User: The target is a bacterial ChrB C-terminal domain-containing protein: MKWVTRAHVHVDRVACPWLISRFIDAQAEFIFVAEELVLEEIRKEGAIPFDIEDAELGHQEGQCSFISILKKYRIKDPAVWALAEVVNAADTDKMNENPFASGLEAIARGFSLTHPNDFENLEKQFPVYDALYAYFRLNKG

The starting nanobody, numbered sequentially along its chain, is: QVQLQESGGGLVQAGGSLRLSCAVSGITSGSNDLYWYRQAPGKQRELVAIILRLKKTDYADSAKGRFTISRDNTKNTVYLQMDNLKPEDTAVYYCNALEGLRRYWGQGTQVTVSS

Predicted structure:
Amino acid sequence: MKWVTRAHVHVDRVACPWLISRFIDAQAEFIFVAEELVLEEIRKEGAIPFDIEDAELGHQEGQCSFISILKKYRIKDPAVWALAEVVNAADTDKMNENPFASGLEAIARGFSLTHPNDFENLEKQFPVYDALYAYFRLNKG
Amino acid sequence: QVQLQESGGGLVQAGGSLRLSCAVSGITSGSNDLYWYRQAPGKQRELVAIILRLKKTDYADSAKGRFTISRDNTKNTVYLQMDNLKPEDTAVYYCNALEGLRRYWGQGTQVTVSS
Repeated sequence: MKWVTRAHVHVDRVACPWLISRFIDAQAEFIFVAEELVLEEIRKEGAIPFDIEDAELGHQEGQCSFISILKKYRIKDPAVWALAEVVNAADTDKMNENPFASGLEAIARGFSLTHPNDFENLEKQFPVYDALYAYFRLNKG
Repeated sequence: QVQLQESGGGLVQAGGSLRLSCAVSGITSGSNDLYWYRQAPGKQRELVAIILRLKKTDYADSAKGRFTISRDNTKNTVYLQMDNLKPEDTAVYYCNALEGLRRYWGQGTQVTVSS
């Protein structure tokens, strides 16, 4: 399936592709475009929108899109839900709500500076998410 | 489980109006994005209009200014109001929703615009 969001990934727009590719759609193809072009990619490519204002896989009730995706696809893995707390705190500027949140936000900001191309950025950040997931498997599973 | 049922199609003269409806079941009302597509004879199915979960809308260029998508979450229903219809709008119209990794389609409703 093709999936579309806004270009220049940060926190939620890195975490969601990781979640989708690891747990939902092994053949996911990601499209990153300027915000005003997102609905055109849905029209043109049939792409599934995520982390888009007002969409079903966007922020809901003050929570990040990662959580909306977990709920929609009924993912119950406790380690993924532990990771969701980090992502939500980092993405919604609630750094005091989770001890890992400021670290994840800083890493995301750093990779935006060193790897501004979104696909290269994801390639570098996915191992960070894999490591955090493995860490939470030891402590939550 | 997911079912979509279109209605409201028919024959109309150019310049006329029609309102299409699509009843959605098997998805929690108000939780999903909804779509209208159409397929003219010998052509590929094309997206006409989108309404997102929180009612933000967009349209294909051929529909802008003439068509209006809306939703009623109390009835789990999406509408397509089509005004100033043209012969090139003749097609089978389909509503669509995403559930899991699949797009679910209704059976379609025929719209025929005579000149």

Reply: All structures and binding effects discussed here are predicted by computation, not measured.

User: What does R103P do in the binder's CDR3?

Reply: It underperforms the starting design in silico. R103 hydrogen bonds to the backbone of target G46, whereas proline has no donor to offer and finds no lasting contact. That lost bond probably contributes, and the starting design remains the running best.

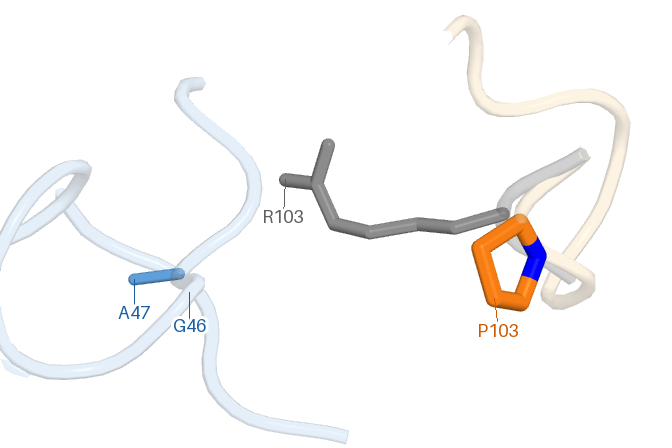
R103P near target G46 and A47, with the old side chain gray, the new one orange and target residues blue. Here and below, any dashes link polar atoms that lie close in one sampled model; the description keeps to bonds found in a majority of the models.

User: What about Y35Q in CDR1?

Reply: This variant underperforms the running best in silico. The tyrosine ring rests against target I42, which the smaller, polar glutamine only grazes, and binder L101 also loses contact with target I24. The greasy I42 side chain seems to prefer a nonpolar partner.

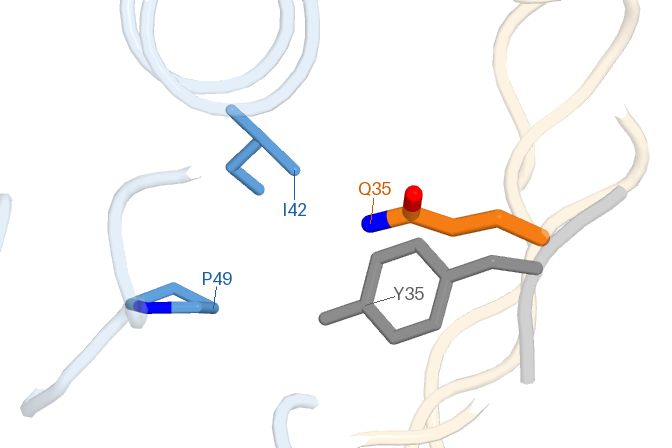
Y35Q beside target I42 and P49.

User: And L52I in CDR2?

Reply: In silico, it underperforms by a wide margin. L52 fits against target L39, D54 and A55, but with isoleucine the complex cannot be placed reliably. The two residues are equally large and both hydrophobic, so branching next to the backbone may be what this site dislikes.

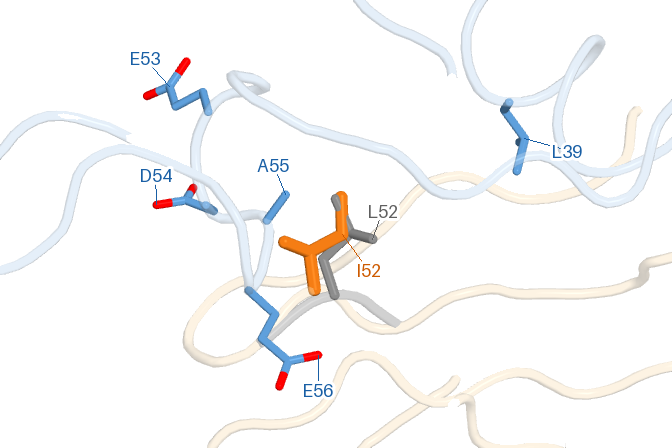
L52I with target L39, D54 and A55.

User: How does S31G/D33S fare in CDR1?

Reply: It performs about level with the running best in silico and is not kept. Binder position 31 only brushes target E56 either way. D33 lies against target A55 and E56 and hydrogen bonds with E56, while serine merely skims target P49. Binder L52 also loses target A55, and binder L54 its backbone bond to target D54.

New contacts may compensate: binder N32 hydrogen bonds to target K72, and binder I50 and R53 settle against target R43 and D54, respectively.

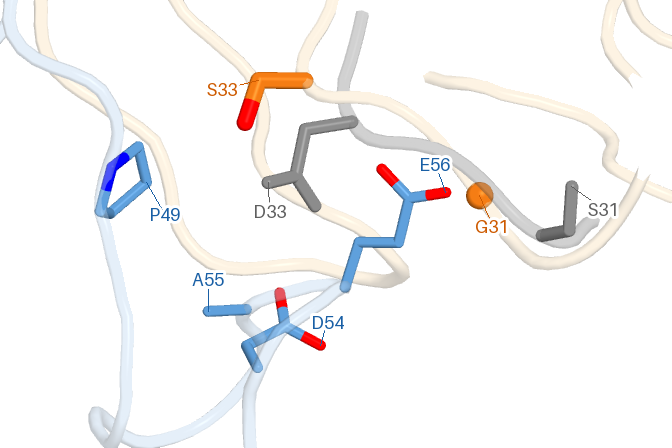
S31G/D33S near target P49, A55 and E56.

User: What happens with D33N alone?

Reply: It heavily underperforms the running best in silico, with no dependable binding arrangement. Asparagine removes a negative charge close to target E56, which might look helpful, but it also swaps a hydrogen-bond acceptor for a donor. That could upset D33's bond to the target backbone, though it does not explain why the serine variant holds up.

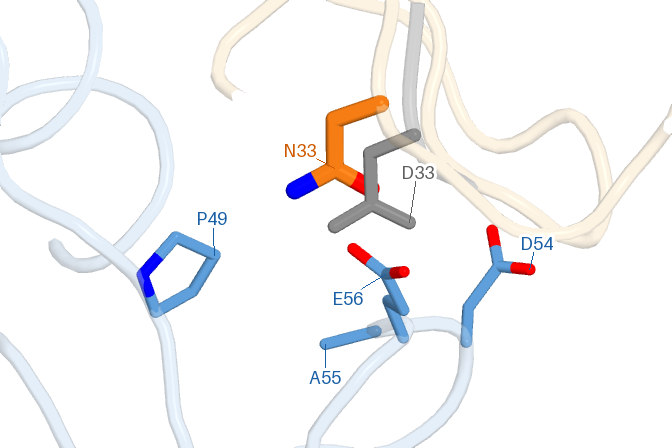
D33N near target D54, A55 and E56.

User: What does S31F do?

Reply: The variant underperforms in silico. Binder S31 sits at the fringe of target E56, and phenylalanine makes only glancing contact with E56 and Q60. The ring gains little on this polar edge, but the contacts give no clear cause for the decline.

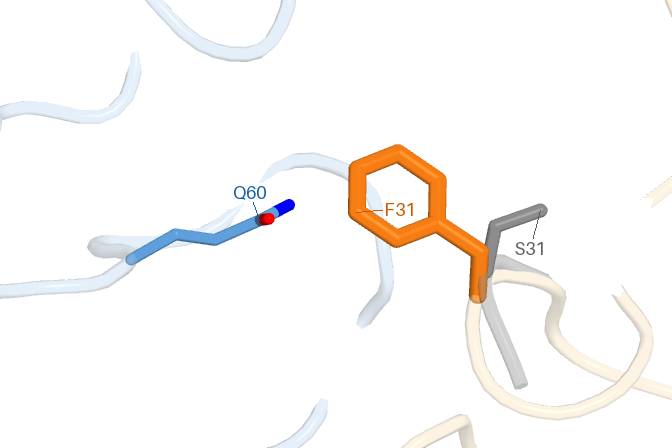
S31F near target Q60.

User: How about D33F/L101D, in CDR1 and CDR3?

Reply: This pair greatly underperforms the running best in silico and yields no trustworthy complex. Phenylalanine cannot make D33's side-chain hydrogen bond to the backbone of target E56. Aspartate brings a negative charge to where binder L101 nestles among target M1, W3, I24 and D25, a mostly nonpolar patch with an acid of its own. Either mutation could be responsible.

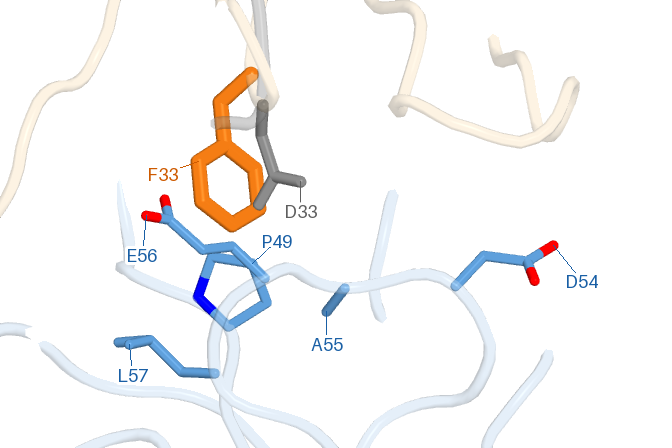
D33F from D33F/L101D, with target P49, A55 and E56.

User: And Y35W/R53Y?

Reply: In silico, the variant underperforms severely, and its position on the target is uncertain. Tryptophan may be too bulky where binder Y35 meets target I42. In CDR2, R53 shares a backbone hydrogen bond with target D54 and lies along target E56 and Q60, so tyrosine removes a positive charge from an acidic neighborhood. The two effects cannot be separated.

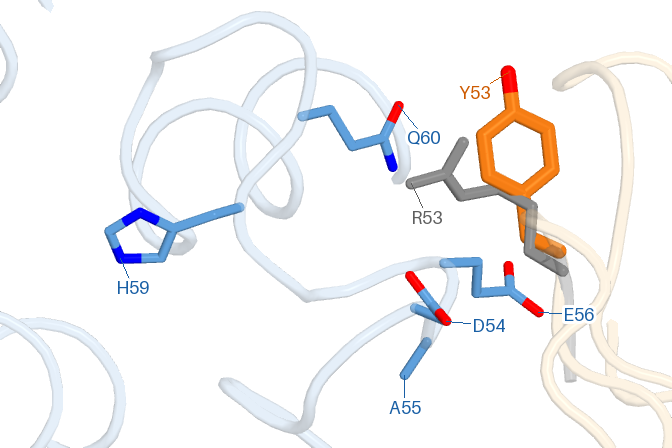
R53Y from Y35W/R53Y, with target D54, E56 and Q60.

User: What comes of S31R?

Reply: It underperforms the running best in silico. The binder's serine just reaches target E56, and arginine only skirts E56 and Q60 without forming a salt bridge. As with phenylalanine, a larger side chain earns no firm contact, and the reason for the drop is unclear.

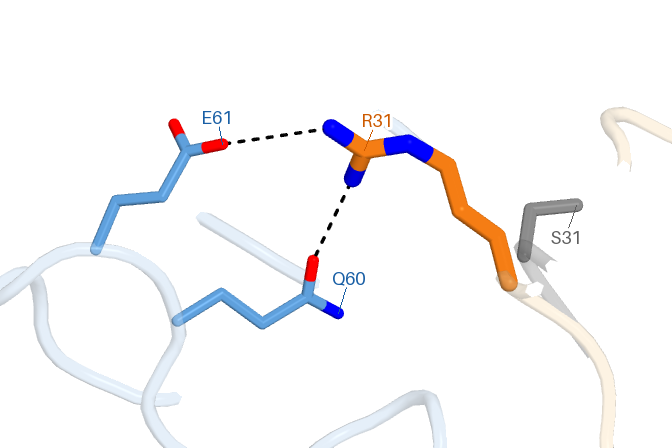
S31R near target Q60 and E61.

User: How does L54S/G100H compare?

Reply: These mutations together underperform in silico. In CDR2, serine preserves both the leucine's contact and its backbone bond with target D54, but binder R53 loses its own backbone bond to D54 and binder K56 loses its contact there. In CDR3, G100's backbone hydrogen bond to target Y73 gives way to histidine leaning on that residue, joined by binder L101. The added packing may not repay the lost bonds.

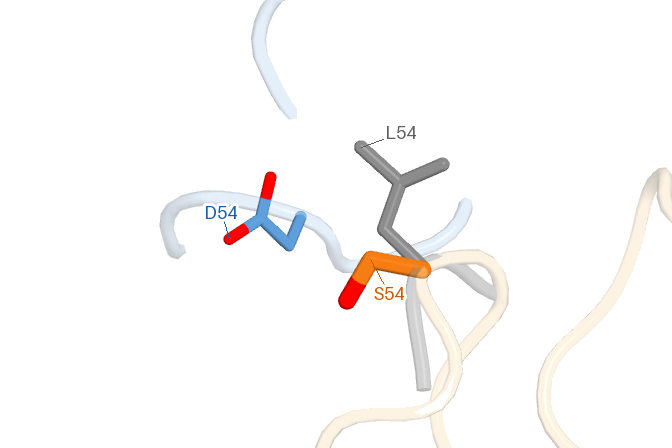
L54S from L54S/G100H, beside target D54.

User: What about D33N/R53G?

Reply: It underperforms the running best in silico. Binder N33 only grazes target P49, A55 and E56, without the aspartate's hydrogen bonds. Glycine gives up R53's contacts with target E56 and Q60 and its backbone bond to target D54. Binder L52 and L54 also let go of D54, although L52 gains target I42.

The hold on this target loop appears to loosen broadly. Why the setback is milder than with D33N alone is not evident from the contacts.

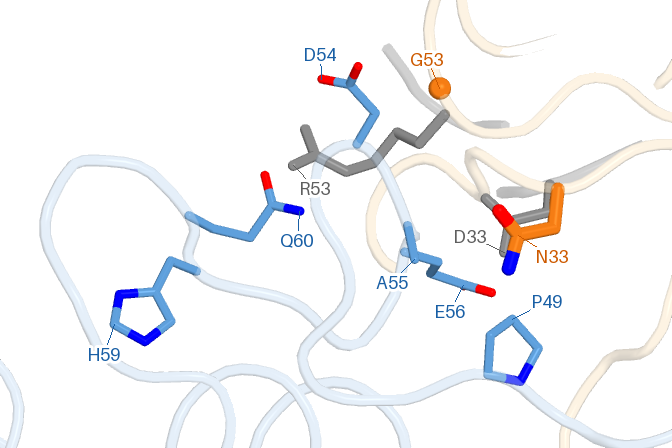
D33N/R53G with target D54, A55, E56 and Q60.

User: What does Y59H do in CDR2?

Reply: In silico, it underperforms. The backbone of binder Y59 hydrogen bonds to target R43, and histidine keeps no consistent target contact. Because that bond uses the backbone, any side-chain effect is probably indirect.

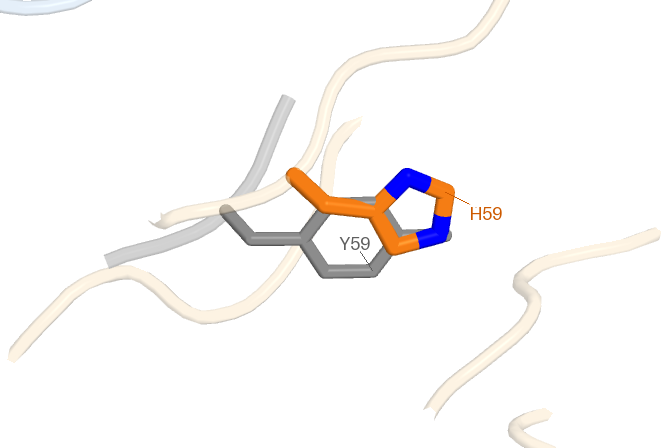
Y59H, with no target residue close enough to be drawn.

User: And N32F/L101E, in CDR1 and CDR3?

Reply: This variant underperforms by a large margin in silico, leaving no reliable model of the complex. Phenylalanine replaces a binder asparagine that hardly reaches target E56, while glutamate replaces the leucine set against target M1, W3, I24 and D25. Both variants with an acid at binder position 101 fare very poorly, which suggests the patch disfavors negative charge, although each carries a second mutation.

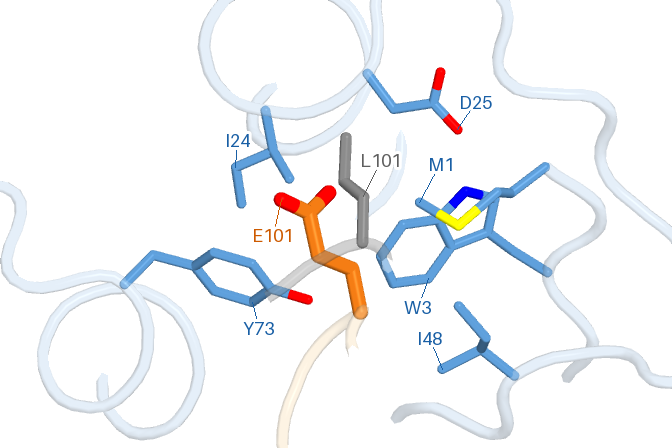
L101E from N32F/L101E, among target M1, W3, I24 and D25.

User: How does L54T/K56Y turn out in CDR2?

Reply: The pair underperforms the running best in silico. Both binder positions still touch target D54, but threonine forms a different hydrogen bond to it in place of the leucine's backbone-to-backbone one. Tyrosine also removes a positive charge near that acid. Either change might account for the result.

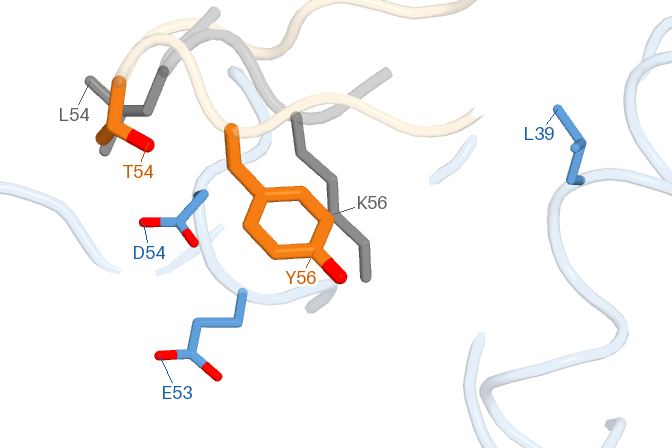
L54T/K56Y with target L39, E53 and D54.

User: What about Y59R?

Reply: It outperforms the starting design in silico and becomes the running best. Like histidine, arginine loses the backbone bond to target R43 and has no stable target contact, so losing that bond cannot by itself explain the Y59H result. Binder K55 now meets target D54 in place of binder K56, and binder D58 leaves target L39. Extra positive charge might suit the acidic target loop from a distance, but the contacts do not establish a cause.

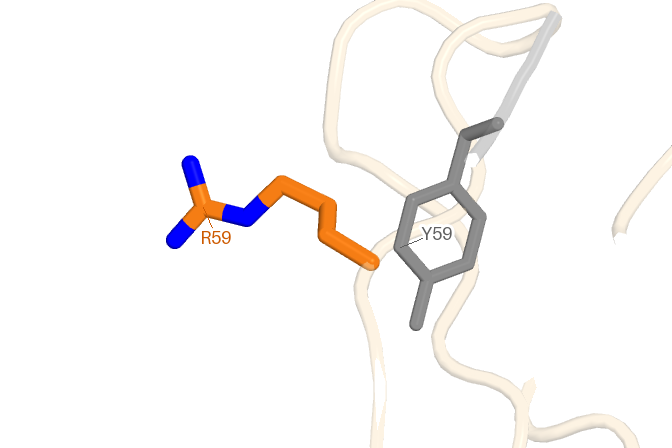
Y59R, with the old binder laid onto the new pose and no target residue close enough to be drawn.

User: And N32K/L54G, added to that?

Reply: This variant outperforms the Y59R design in silico and takes over as the running best. In the Y59R design, binder N32 hydrogen bonds to target K72. Lysine instead lies against target E56 and forms a salt bridge with it, despite the like charge of K72 nearby. Glycine at binder position 54 sheds the leucine's packing against target D54 but retains the backbone bond. The salt bridge is a plausible source of the gain, though neither mutation is tested alone.

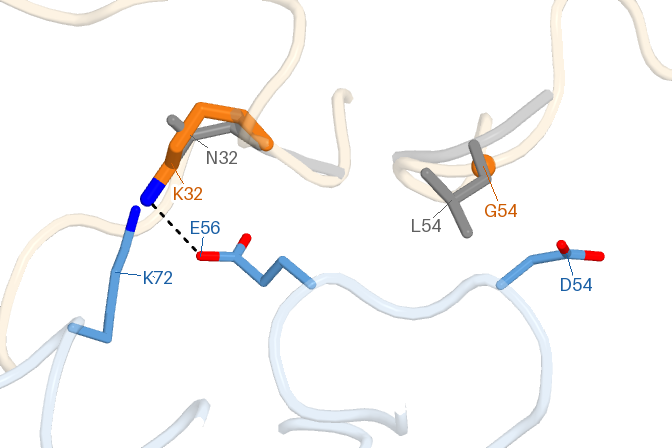
N32K/L54G with target D54, E56 and K72.

User: Which design is best overall?

Reply: N32K/L54G/Y59R, which far outperforms the starting design in silico and has a confidently predicted interface. Its sequence is: QVQLQESGGGLVQAGGSLRLSCAVSGITSGSKDLYWYRQAPGKQRELVAIILRGKKTDRADSAKGRFTISRDNTKNTVYLQMDNLKPEDTAVYYCNALEGLRRYWGQGTQVTVSS

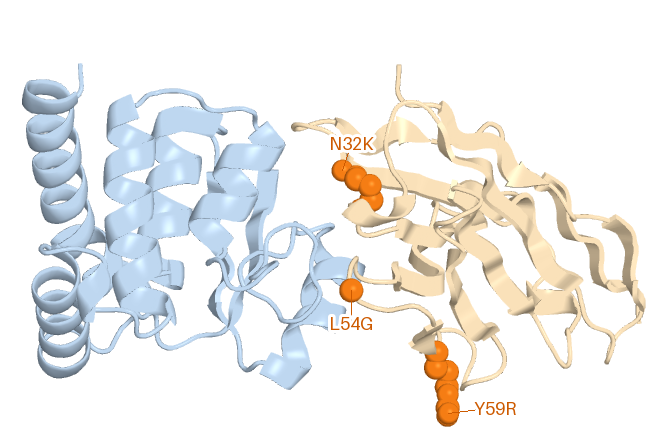
The whole final complex, with the target pale blue, the binder pale orange and side chains that differ from the start shown as orange spheres.

User: What does this target want from a binder?

Reply: The predictions favor a close hold on the acidic target loop from D54 to E56. On the binder, that means lysine at 32 for the salt bridge, aspartate at 33 for hydrogen bonding, leucine at 52 for shape, and backbone bonds from 53 and 54. R53 and K55 add positive side chains along that loop, while position 54 can be as small as glycine.

They also favor nonpolar contacts from binder L47 to target I42, L98 to target I48, and L101 to the patch around target W3, with binder G100 and R103 hydrogen bonding to target Y73 and G46. Tyrosine at binder position 35 and arginine at 59 are preferred, although neither holds a steady target contact in the final complex.

On the binder, the predictions argue against isoleucine at 52, asparagine at 33, glutamine at 35, histidine at 59, proline at 103 and large side chains at 31. Acids at 101 also look unfavorable, though that evidence comes only from paired mutations.